The target is a PilZ domain-containing protein from an unclassified Polynucleobacter, possibly a single domain of it: MVKSNPLRKSPTPRDRSPRVKATFPVHAKGGAKGMTQDISATGMFLELDANHKPGSIISFWVELDTPGAKMKLVCEAEVVRVEQADGKIKLGTKIINQELQAITE

The starting binder is a nanobody: QVQLVESGGGLVQAGGSLRLSCAASGFVFGELIVGWYRQAPGKEREFVAAIFEVLGTPYYADSVKGRFTISRDNAKNTVYLQMNSLKPEDTAVYYCAVIPPKQRKGSGTKYYWGQGTQVTVSS

Computed backbone of the complex, before any changes:
């Protein structure tokens, strides 16, 4: 994407849920795979290889690779928006439940 | 330059308690996971506890679950490990680590480690 200046240049000053840009592998129930794009305390922006509708509930887990331990973040989330650009499907989600677990052999 | 400094280690009798601190100074890239690790003599470094900063979700190794509590003081950029009901097998050098999120490219994960603080639990 070539632009002379970023289209969005300032964060919304009223937001209290900062987003962290982080890319981790995502595995959805049903076999769809993808990556996180950003994460906040209440939501995740995901790229998946399967479509979903706003209002639907998705179950997925995120791989977290840490020294000496692999962990997964097991999530249920509501899809609140769907973006489709450059042949890719991206989902804005609101986290309903989440639990950090070990990935054992 | 980023530095992590552990403190609070020492000698304690079995059954006792210690509180470890991990204070960060300098510039820290956006962080998602802050963890505690330990290494006993002649053993590999092993995971103890972590907190997923963005969500505030803690996770513990089975060997310390129910005895250790990880917490964070956001105002002081400090992570704590409260260690209760200590056992001789908890004797180790304890390290904290910060795992920043990966950037857009998977150029490898850079971890920041402290120098360690010694915990010795006598029987």
């Amino acid at each position: 994407m070539v632009k002379s200046n970023p289209l969005r240049k300032s964060p919304t000053p009223r937001d209290r849920s900062p987003r962290v840009k982080a890319t981790f592998p995502v595995h959805a129930k049903g076999g769809a795979k993808g990556m996180t794009q950003d994460i906040s305390a209440t939501g995740m922006f995901l790229e998946l290889d399967a479509n979903h509708k706003p209002g639907s509930i998705i179950s997925f887990w995120v791989e977290l690779d840490t020294p000496g331990a692999k962990m997964k973040l097991v999530c249920e989330a509501e899809v609140v928006r769907v973006e489709q650009a450059d042949g890719k499907i991206k989902l804005g989600t609101k986290i309903i439940n989440q639990e950090l677990q070990a990935i054992t052999e | 330059q980023v530095q992590l400094v552990e403190s609070g280690g020492g000698l304690v009798q079995a059954g006792g308690s210690l509180r470890l601190s991990c204070a960060a100074s300098g510039f820290v890239f956006g962080e998602l996971i802050v963890g505690w690790y330990r290494q006993a003599p002649g053993k590999e470094r092993e995971f103890v506890a972590a907190i997923f900063e963005v969500l505030g979700t803690p996770y513990y190794a089975d060997s310390v679950k129910g005895r250790f509590t990880i917490s964070r003081d956001n105002a002081k950029n400090t992570v704590y490990l409260q260690m209760n009901s200590l056992k001789p097998e908890d004797t180790a050098v304890y390290y904290c680590a910060v795992i920043p999120p990966k950037q857009r490219k998977g150029s490898g994960t850079k971890y920041y480690w402290g120098q360690g603080t010694q915990v010795t639990v006598s029987s």

The site is a largely hydrophobic surface of strands and their adjoining loops. The nanobody's CDR2 lies over target Ile39, Ala41, Leu73 and Leu100, while CDR1 reaches target Val20, Phe24 and Leu64. CDR3 and the framework cradle the target loop carrying Pro67. Residues are numbered sequentially along each chain, not by an antibody scheme. Both the structures and the effect of each change on binding come from computation rather than measurement. Each variant is built on the baseline, the best design so far, and compared with it.

The first variant combines V54P and Y111N. Binder Val54 in CDR2 touches target Val20, Ile39 and Ser40, and binder Tyr111 in CDR3 rests on target Pro67. Predicted binding is unchanged, so the starting design remains the baseline. The proline keeps only target Ile39 and the asparagine just grazes Pro67, suggesting that the lost contacts matter little here.

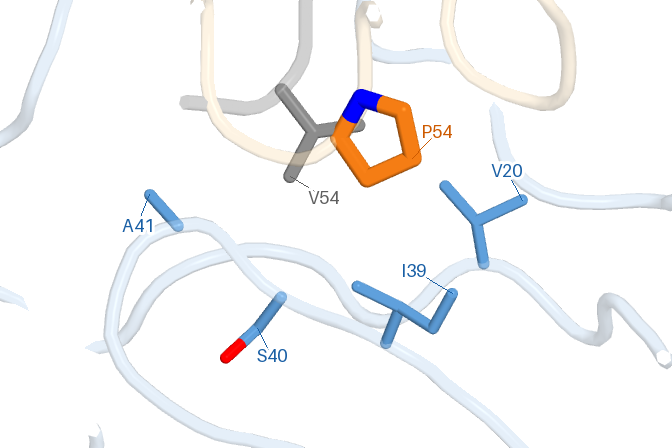
V54P beside target Val20, Ile39 and Ser40, with the old side chain gray, the new one orange and target residues blue. Only one of the repeated predictions is pictured each time, with dashes for its possible hydrogen bonds; the text follows the consensus of the predictions, so the two can differ.

Y59F removes the hydroxyl from a CDR2 tyrosine lying against target Met71, Leu100, Gln101 and Ala102. The predicted effect is neutral, and the edit is not kept. The ring still covers target Leu100 and Gln101, so the hydroxyl appears dispensable.

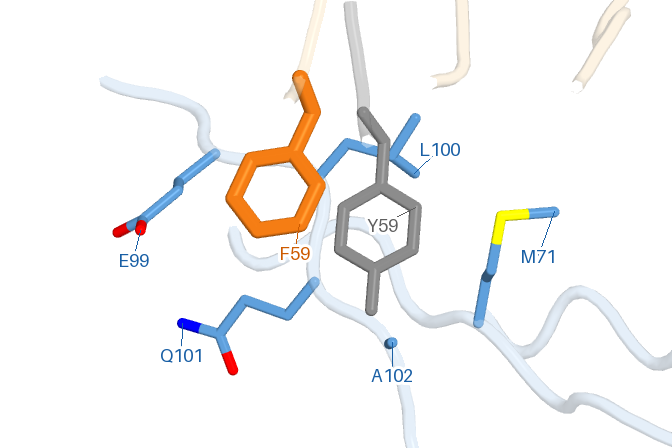
Y59F with target Met71, Leu100, Gln101 and Ala102.

V54P now comes alone, replacing the valine that meets target Val20, Ile39 and Ser40. It is expected neither to help nor to hurt, and the baseline stands. Proline again contacts only target Ile39, and the loop seems to tolerate its constrained backbone.

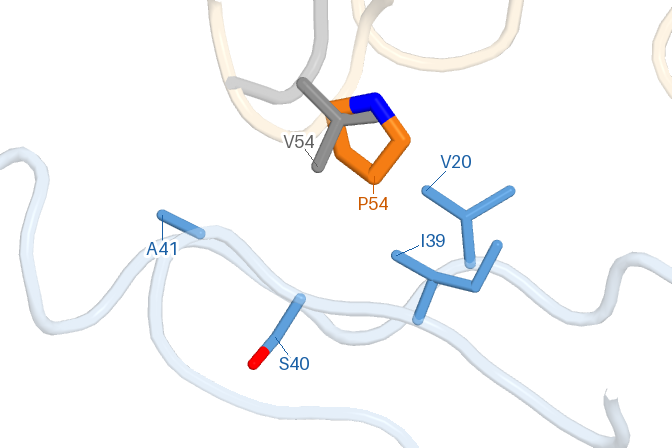
V54P near target Val20, Ile39, Ser40 and Ala41.

V54R and L55N change that same valine and its neighbor, binder Leu55, which sits against target Ala41, Leu73 and Gln98. The pair is predicted to weaken binding and is dropped. No reliable bound arrangement emerges. A charge and a polar amide probably suit this greasy patch poorly, though their effects cannot be separated.

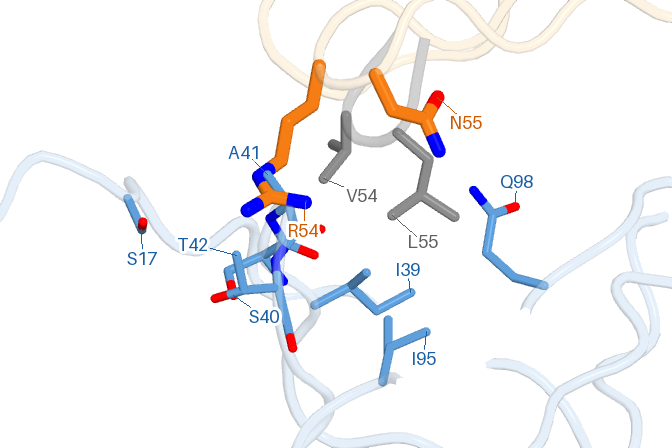
V54R and L55N laid onto the earlier pose, with target Ile39, Ala41, Ile95 and Gln98.

L55F enlarges the same leucine, while T57S trims binder Thr57, which hydrogen-bonds to target Gln98 and leans on target Leu100. Predicted binding is improved, and both edits enter the baseline. Binder Phe55 keeps the leucine's partners and adds target Ile39, Met44 and Ile95. The serine gives up Leu100 but preserves the hydrogen bond. Fuller occupation of a hydrophobic hollow by the ring is the likeliest explanation, although neither edit is tested alone.

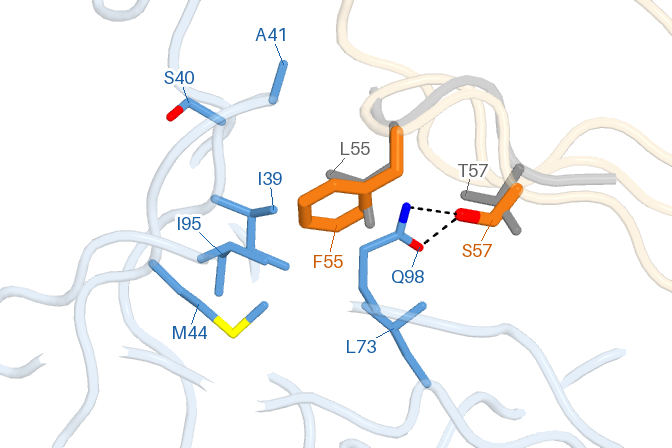
L55F and T57S among target Ile39, Met44, Leu73, Ile95 and Gln98.

In CDR3, I99M replaces an isoleucine that contacts target Thr66 and Pro67. This is expected to hurt, so isoleucine stays. Methionine only brushes target Asp65 and Thr66, the binder shifts, and contacts with target Phe24 and Leu64 are lost elsewhere. The branched side chain may brace the interface in a way a flexible one cannot.

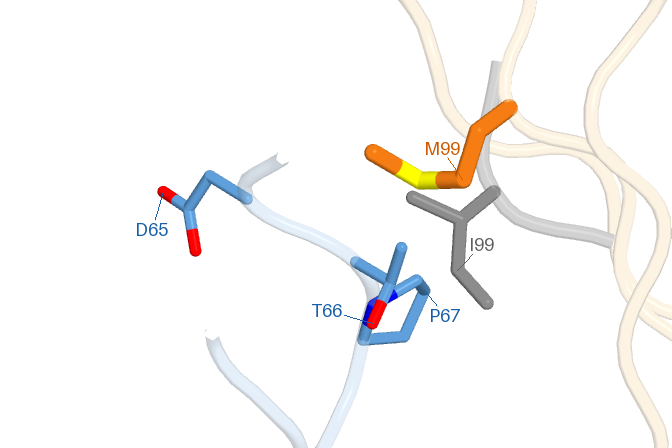
I99M beside target Asp65, Thr66 and Pro67.

G30I and P58F alter two peripheral binder residues: Gly30 in CDR1 skims target Val20, and Pro58 in CDR2 skims target Leu100. The predicted effect is negative, and neither is retained. The larger side chains find no lasting partner, while binder Ser57 loses its hydrogen bond and CDR1 loses contacts with target Phe24 and Thr66. Glycine and proline both influence backbone shape, so either replacement could be distorting a loop.

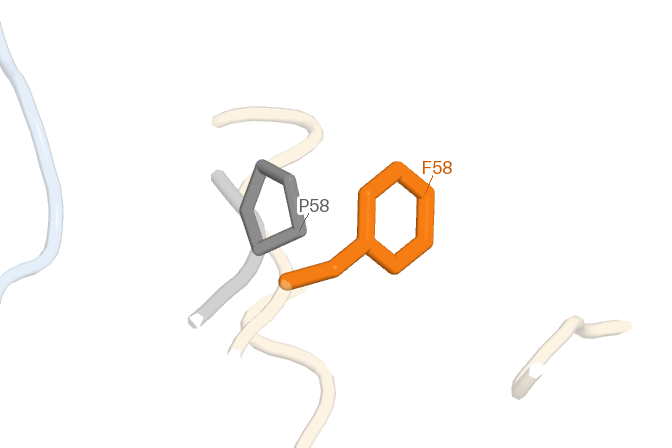
P58F, with no target residue close enough to be drawn.

The next variant pairs F52M with P101I. Binder Phe52 in CDR2 lies on target Leu64, Leu73 and Leu100, and binder Pro101 in CDR3 meets target Ala22 and Phe24. Together the edits are predicted to impair binding, and they are discarded. The binder cannot be placed with confidence. Losing the flat ring among the leucines, the proline's rigidity, or both could be responsible.

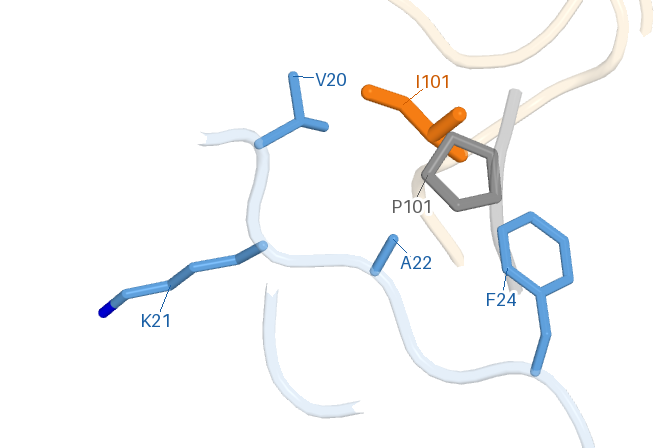
P101I laid onto the earlier pose, near target Val20, Lys21, Ala22 and Phe24.

A50N puts an amide on a CDR2 alanine that touches target Met71. Predicted binding stays about the same, and alanine remains. The asparagine makes only glancing contact with target Thr66, Met71 and Leu100, so it seems to fit without adding anything useful.

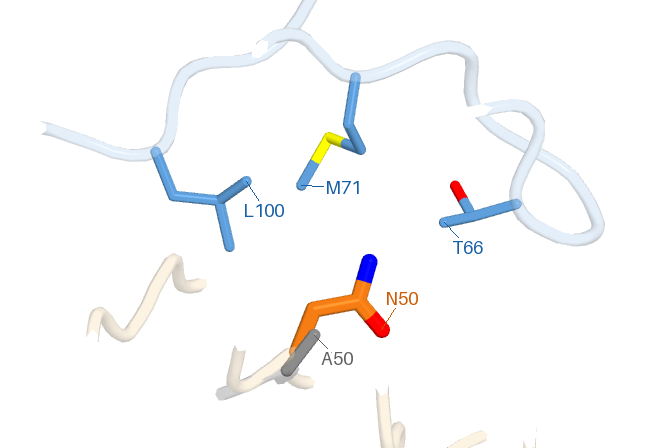
A50N with target Thr66, Met71 and Leu100.

F52Y adds a hydroxyl to the binder ring seated among target Leu64, Leu73 and Leu100. Predicted binding is sharply reduced, and phenylalanine is kept. The variant has no dependable pose to inspect. The hydroxyl would probably be buried among leucines that offer no hydrogen-bonding partner, and it may crowd them too.

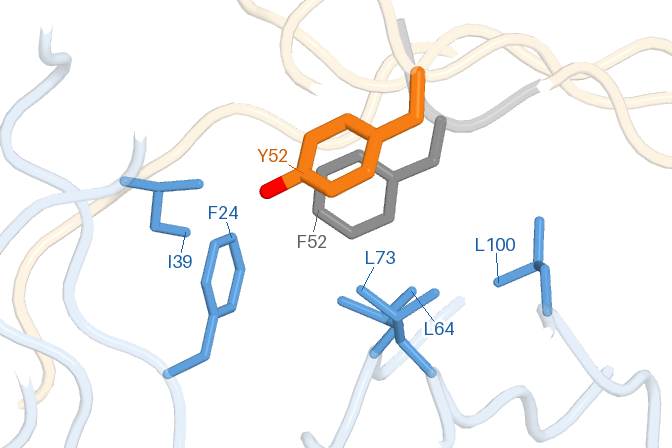
F52Y among target Phe24, Ile39, Leu64, Leu73 and Leu100.

Back in CDR1, I33Y replaces an isoleucine resting on target Leu64 and Thr66. The edit is predicted to strengthen binding greatly and joins the baseline. The tyrosine spans target Thr66 and Met71, and CDR3 gains contacts as well: binder Ile99 with target Leu64, binder Gln103 with target Phe24, and binder Thr109 with target Asp65. Much of the benefit may therefore be indirect, with the ring helping to seat the neighboring loop.

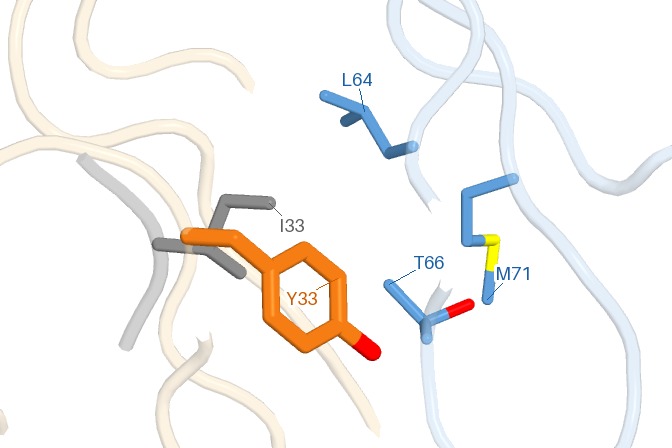
I33Y beside target Leu64, Thr66 and Met71.

G30Y and K105G change binder residues in CDR1 and CDR3 that have no persistent target contact in this baseline. The combination is expected to hurt and is set aside. Binder Tyr30 reaches target Pro18, and binder Gly105 and Lys102 form backbone hydrogen bonds with target Thr23 and Lys21, respectively. However, binder Pro101 loses its backbone bond to target Thr23 and its contact with Ala22, and binder Ile99 leaves target Leu64. CDR3 appears to pair with the target strand in a different, less favorable way.

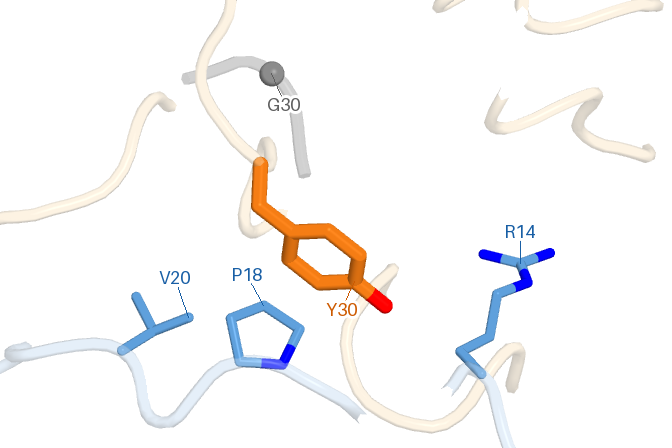
G30Y with target Arg14, Pro18 and Val20, the old binder laid onto the new pose.

S57Y puts a large ring in place of the binder serine that hydrogen-bonds to target Gln98. The predicted effect is strongly negative, so serine stays. No convincing complex is obtained. Since threonine and serine both make that bond, the position probably needs a hydroxyl close to the backbone, and tyrosine carries its own too far out.

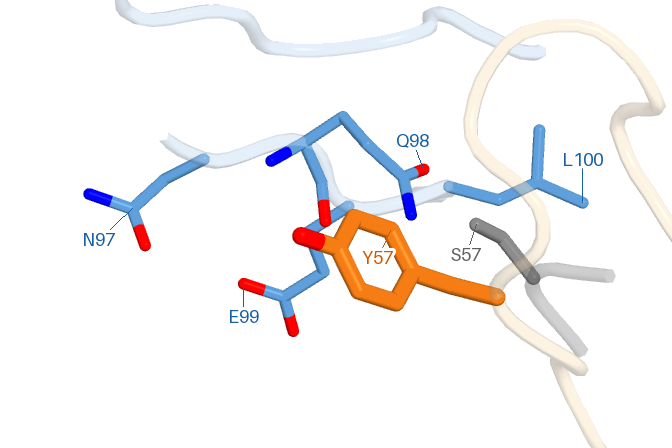
S57Y laid onto the earlier pose, beside target Asn97, Gln98, Glu99 and Leu100.

V54P returns, this time with G108D. Binder Val54 now touches target Ser40 and Ala41, while binder Gly108 in CDR3 has no stable partner. The pair is predicted to improve binding, and both edits are carried forward. Proline contacts target Ile39 and the aspartate makes no steady contact, which leaves the gain unexplained. V54P was neutral earlier, but the baseline has since changed, so the credit cannot simply go to G108D.

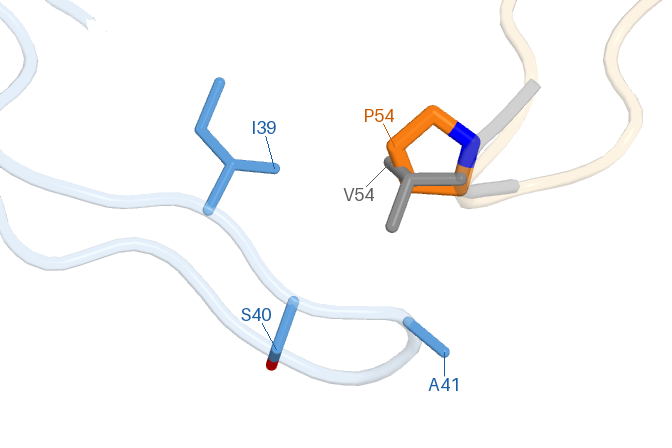
V54P with target Ile39, Ser40 and Ala41.

G30Y is next paired with E53V. Binder Gly30 only grazes target Val20, and binder Glu53 in CDR2 has no regular contact with the target. These edits are expected to help, and the variant becomes the baseline. The tyrosine lies against target Pro18 and Val20, while the valine finds no lasting partner. Covering that nonpolar edge may contribute, as may removing a charge from CDR2. G30Y has now appeared in variants with opposite outcomes, so its companion edit or the background evidently matters.

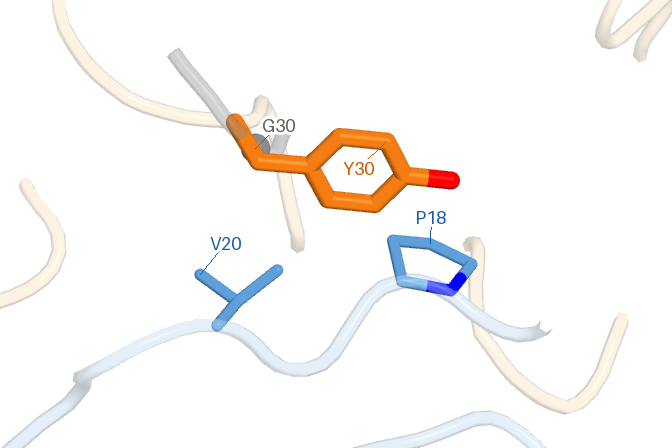
G30Y beside target Pro18 and Val20.

I99Y enlarges the CDR3 isoleucine, which by now bridges target Phe24, Leu64 and Thr66. Predicted binding is reduced, and the edit is rejected. Tyrosine keeps only Phe24 of those partners, the binder moves, and binder Pro101 and Gln103 lose their backbone hydrogen bonds to target Thr23. As with methionine, a longer side chain seems unable to reproduce the compact fit of isoleucine.

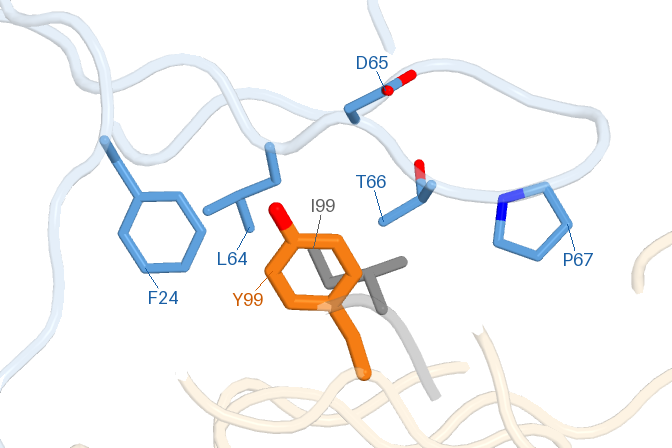
I99Y among target Phe24, Leu64, Asp65, Thr66 and Pro67.

Y33L and Q103L introduce two leucines. Binder Tyr33 rests on target Thr66, while binder Gln103 touches target Phe24 and Asp65 and hydrogen-bonds to the target backbone at Thr23 and Asp65. The variant is predicted to weaken binding severely, and the baseline holds. Binder Leu33 meets target Leu64 and Thr66, as the original isoleucine did, but binder Leu103 scarcely reaches target Lys21 and Thr23. The pose changes, and binder Ile99 and Pro101 lose contacts too. Either edit could be unseating CDR3.

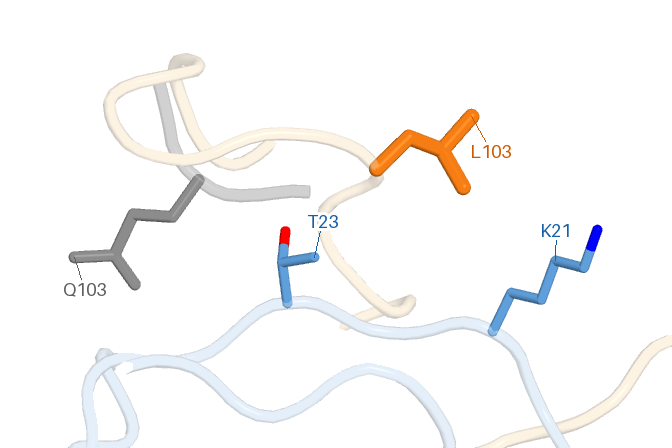
Q103L near target Lys21 and Thr23, the old binder laid onto the new pose.

A50P and P100F add a proline to CDR2 and remove one from CDR3. Binder Ala50 lightly touches target Leu100, and binder Pro100 does the same with target Phe24. The pair is expected to hurt badly and is not adopted. The new proline merely brushes target Met71 and Leu100, and the phenylalanine has no consistent contact. The binder shifts, its Ile99 leaves target Phe24 and Leu64, and its Pro101 loses the bond to target Thr23. Altered backbone geometry at either position is a plausible cause.

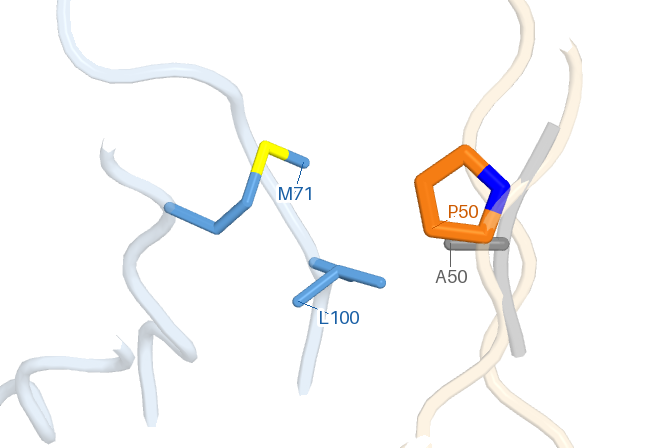
A50P with target Met71 and Leu100.

The best design overall carries G30Y, I33Y, E53V, V54P, L55F, T57S and G108D. Its predicted binding is greatly improved over the start, and its interface is modelled with confidence.

Its sequence is: QVQLVESGGGLVQAGGSLRLSCAASGFVFYELYVGWYRQAPGKEREFVAAIFVPFGSPYYADSVKGRFTISRDNAKNTVYLQMNSLKPEDTAVYYCAVIPPKQRKGSDTKYYWGQGTQVTVSS

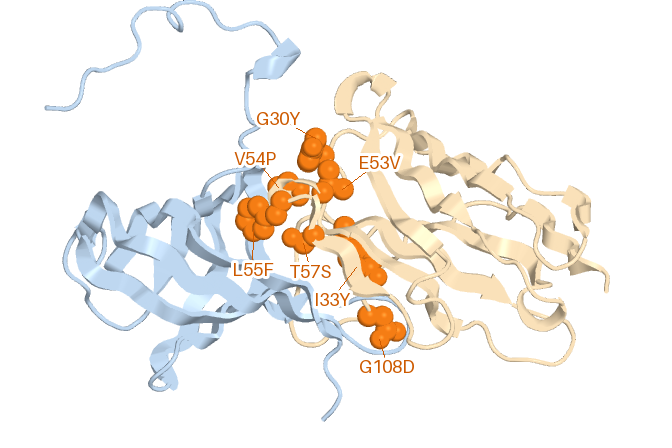
The whole final complex, with the target pale blue, the binder pale orange and side chains that differ from the start as orange spheres.

Against this target, the predictions favor a binder that covers the hydrophobic strands with aromatic rings from CDR2. Binder position 52 suits phenylalanine, without a hydroxyl, against target Ile39, Leu64 and Leu73. Phenylalanine at binder position 55, reaching target Met44 and Ile95, works alongside a small hydroxyl residue at 57 that bonds to target Gln98. At binder position 59, either tyrosine or phenylalanine serves.

They also favor tyrosine at binder position 33 and a well-seated CDR3. That means compact, branched Ile99 against target Phe24, Leu64 and Thr66, with binder Pro101 and Gln103 pairing their backbones with target Thr23. Binder Tyr37, Tyr111 and Trp113 surround target Pro67, though the need for those rings is not established. Binder Tyr30, Val53, Pro54 and Asp108 are favored only in the combinations tried.

The changes to avoid, by these predictions, are added polarity at binder position 52 or at 54 and 55 together, bulk at 57, and longer side chains at 99. Any edit that disturbs the pairing of CDR3 with the target strand deserves caution, even at a residue that hardly contacts the target itself.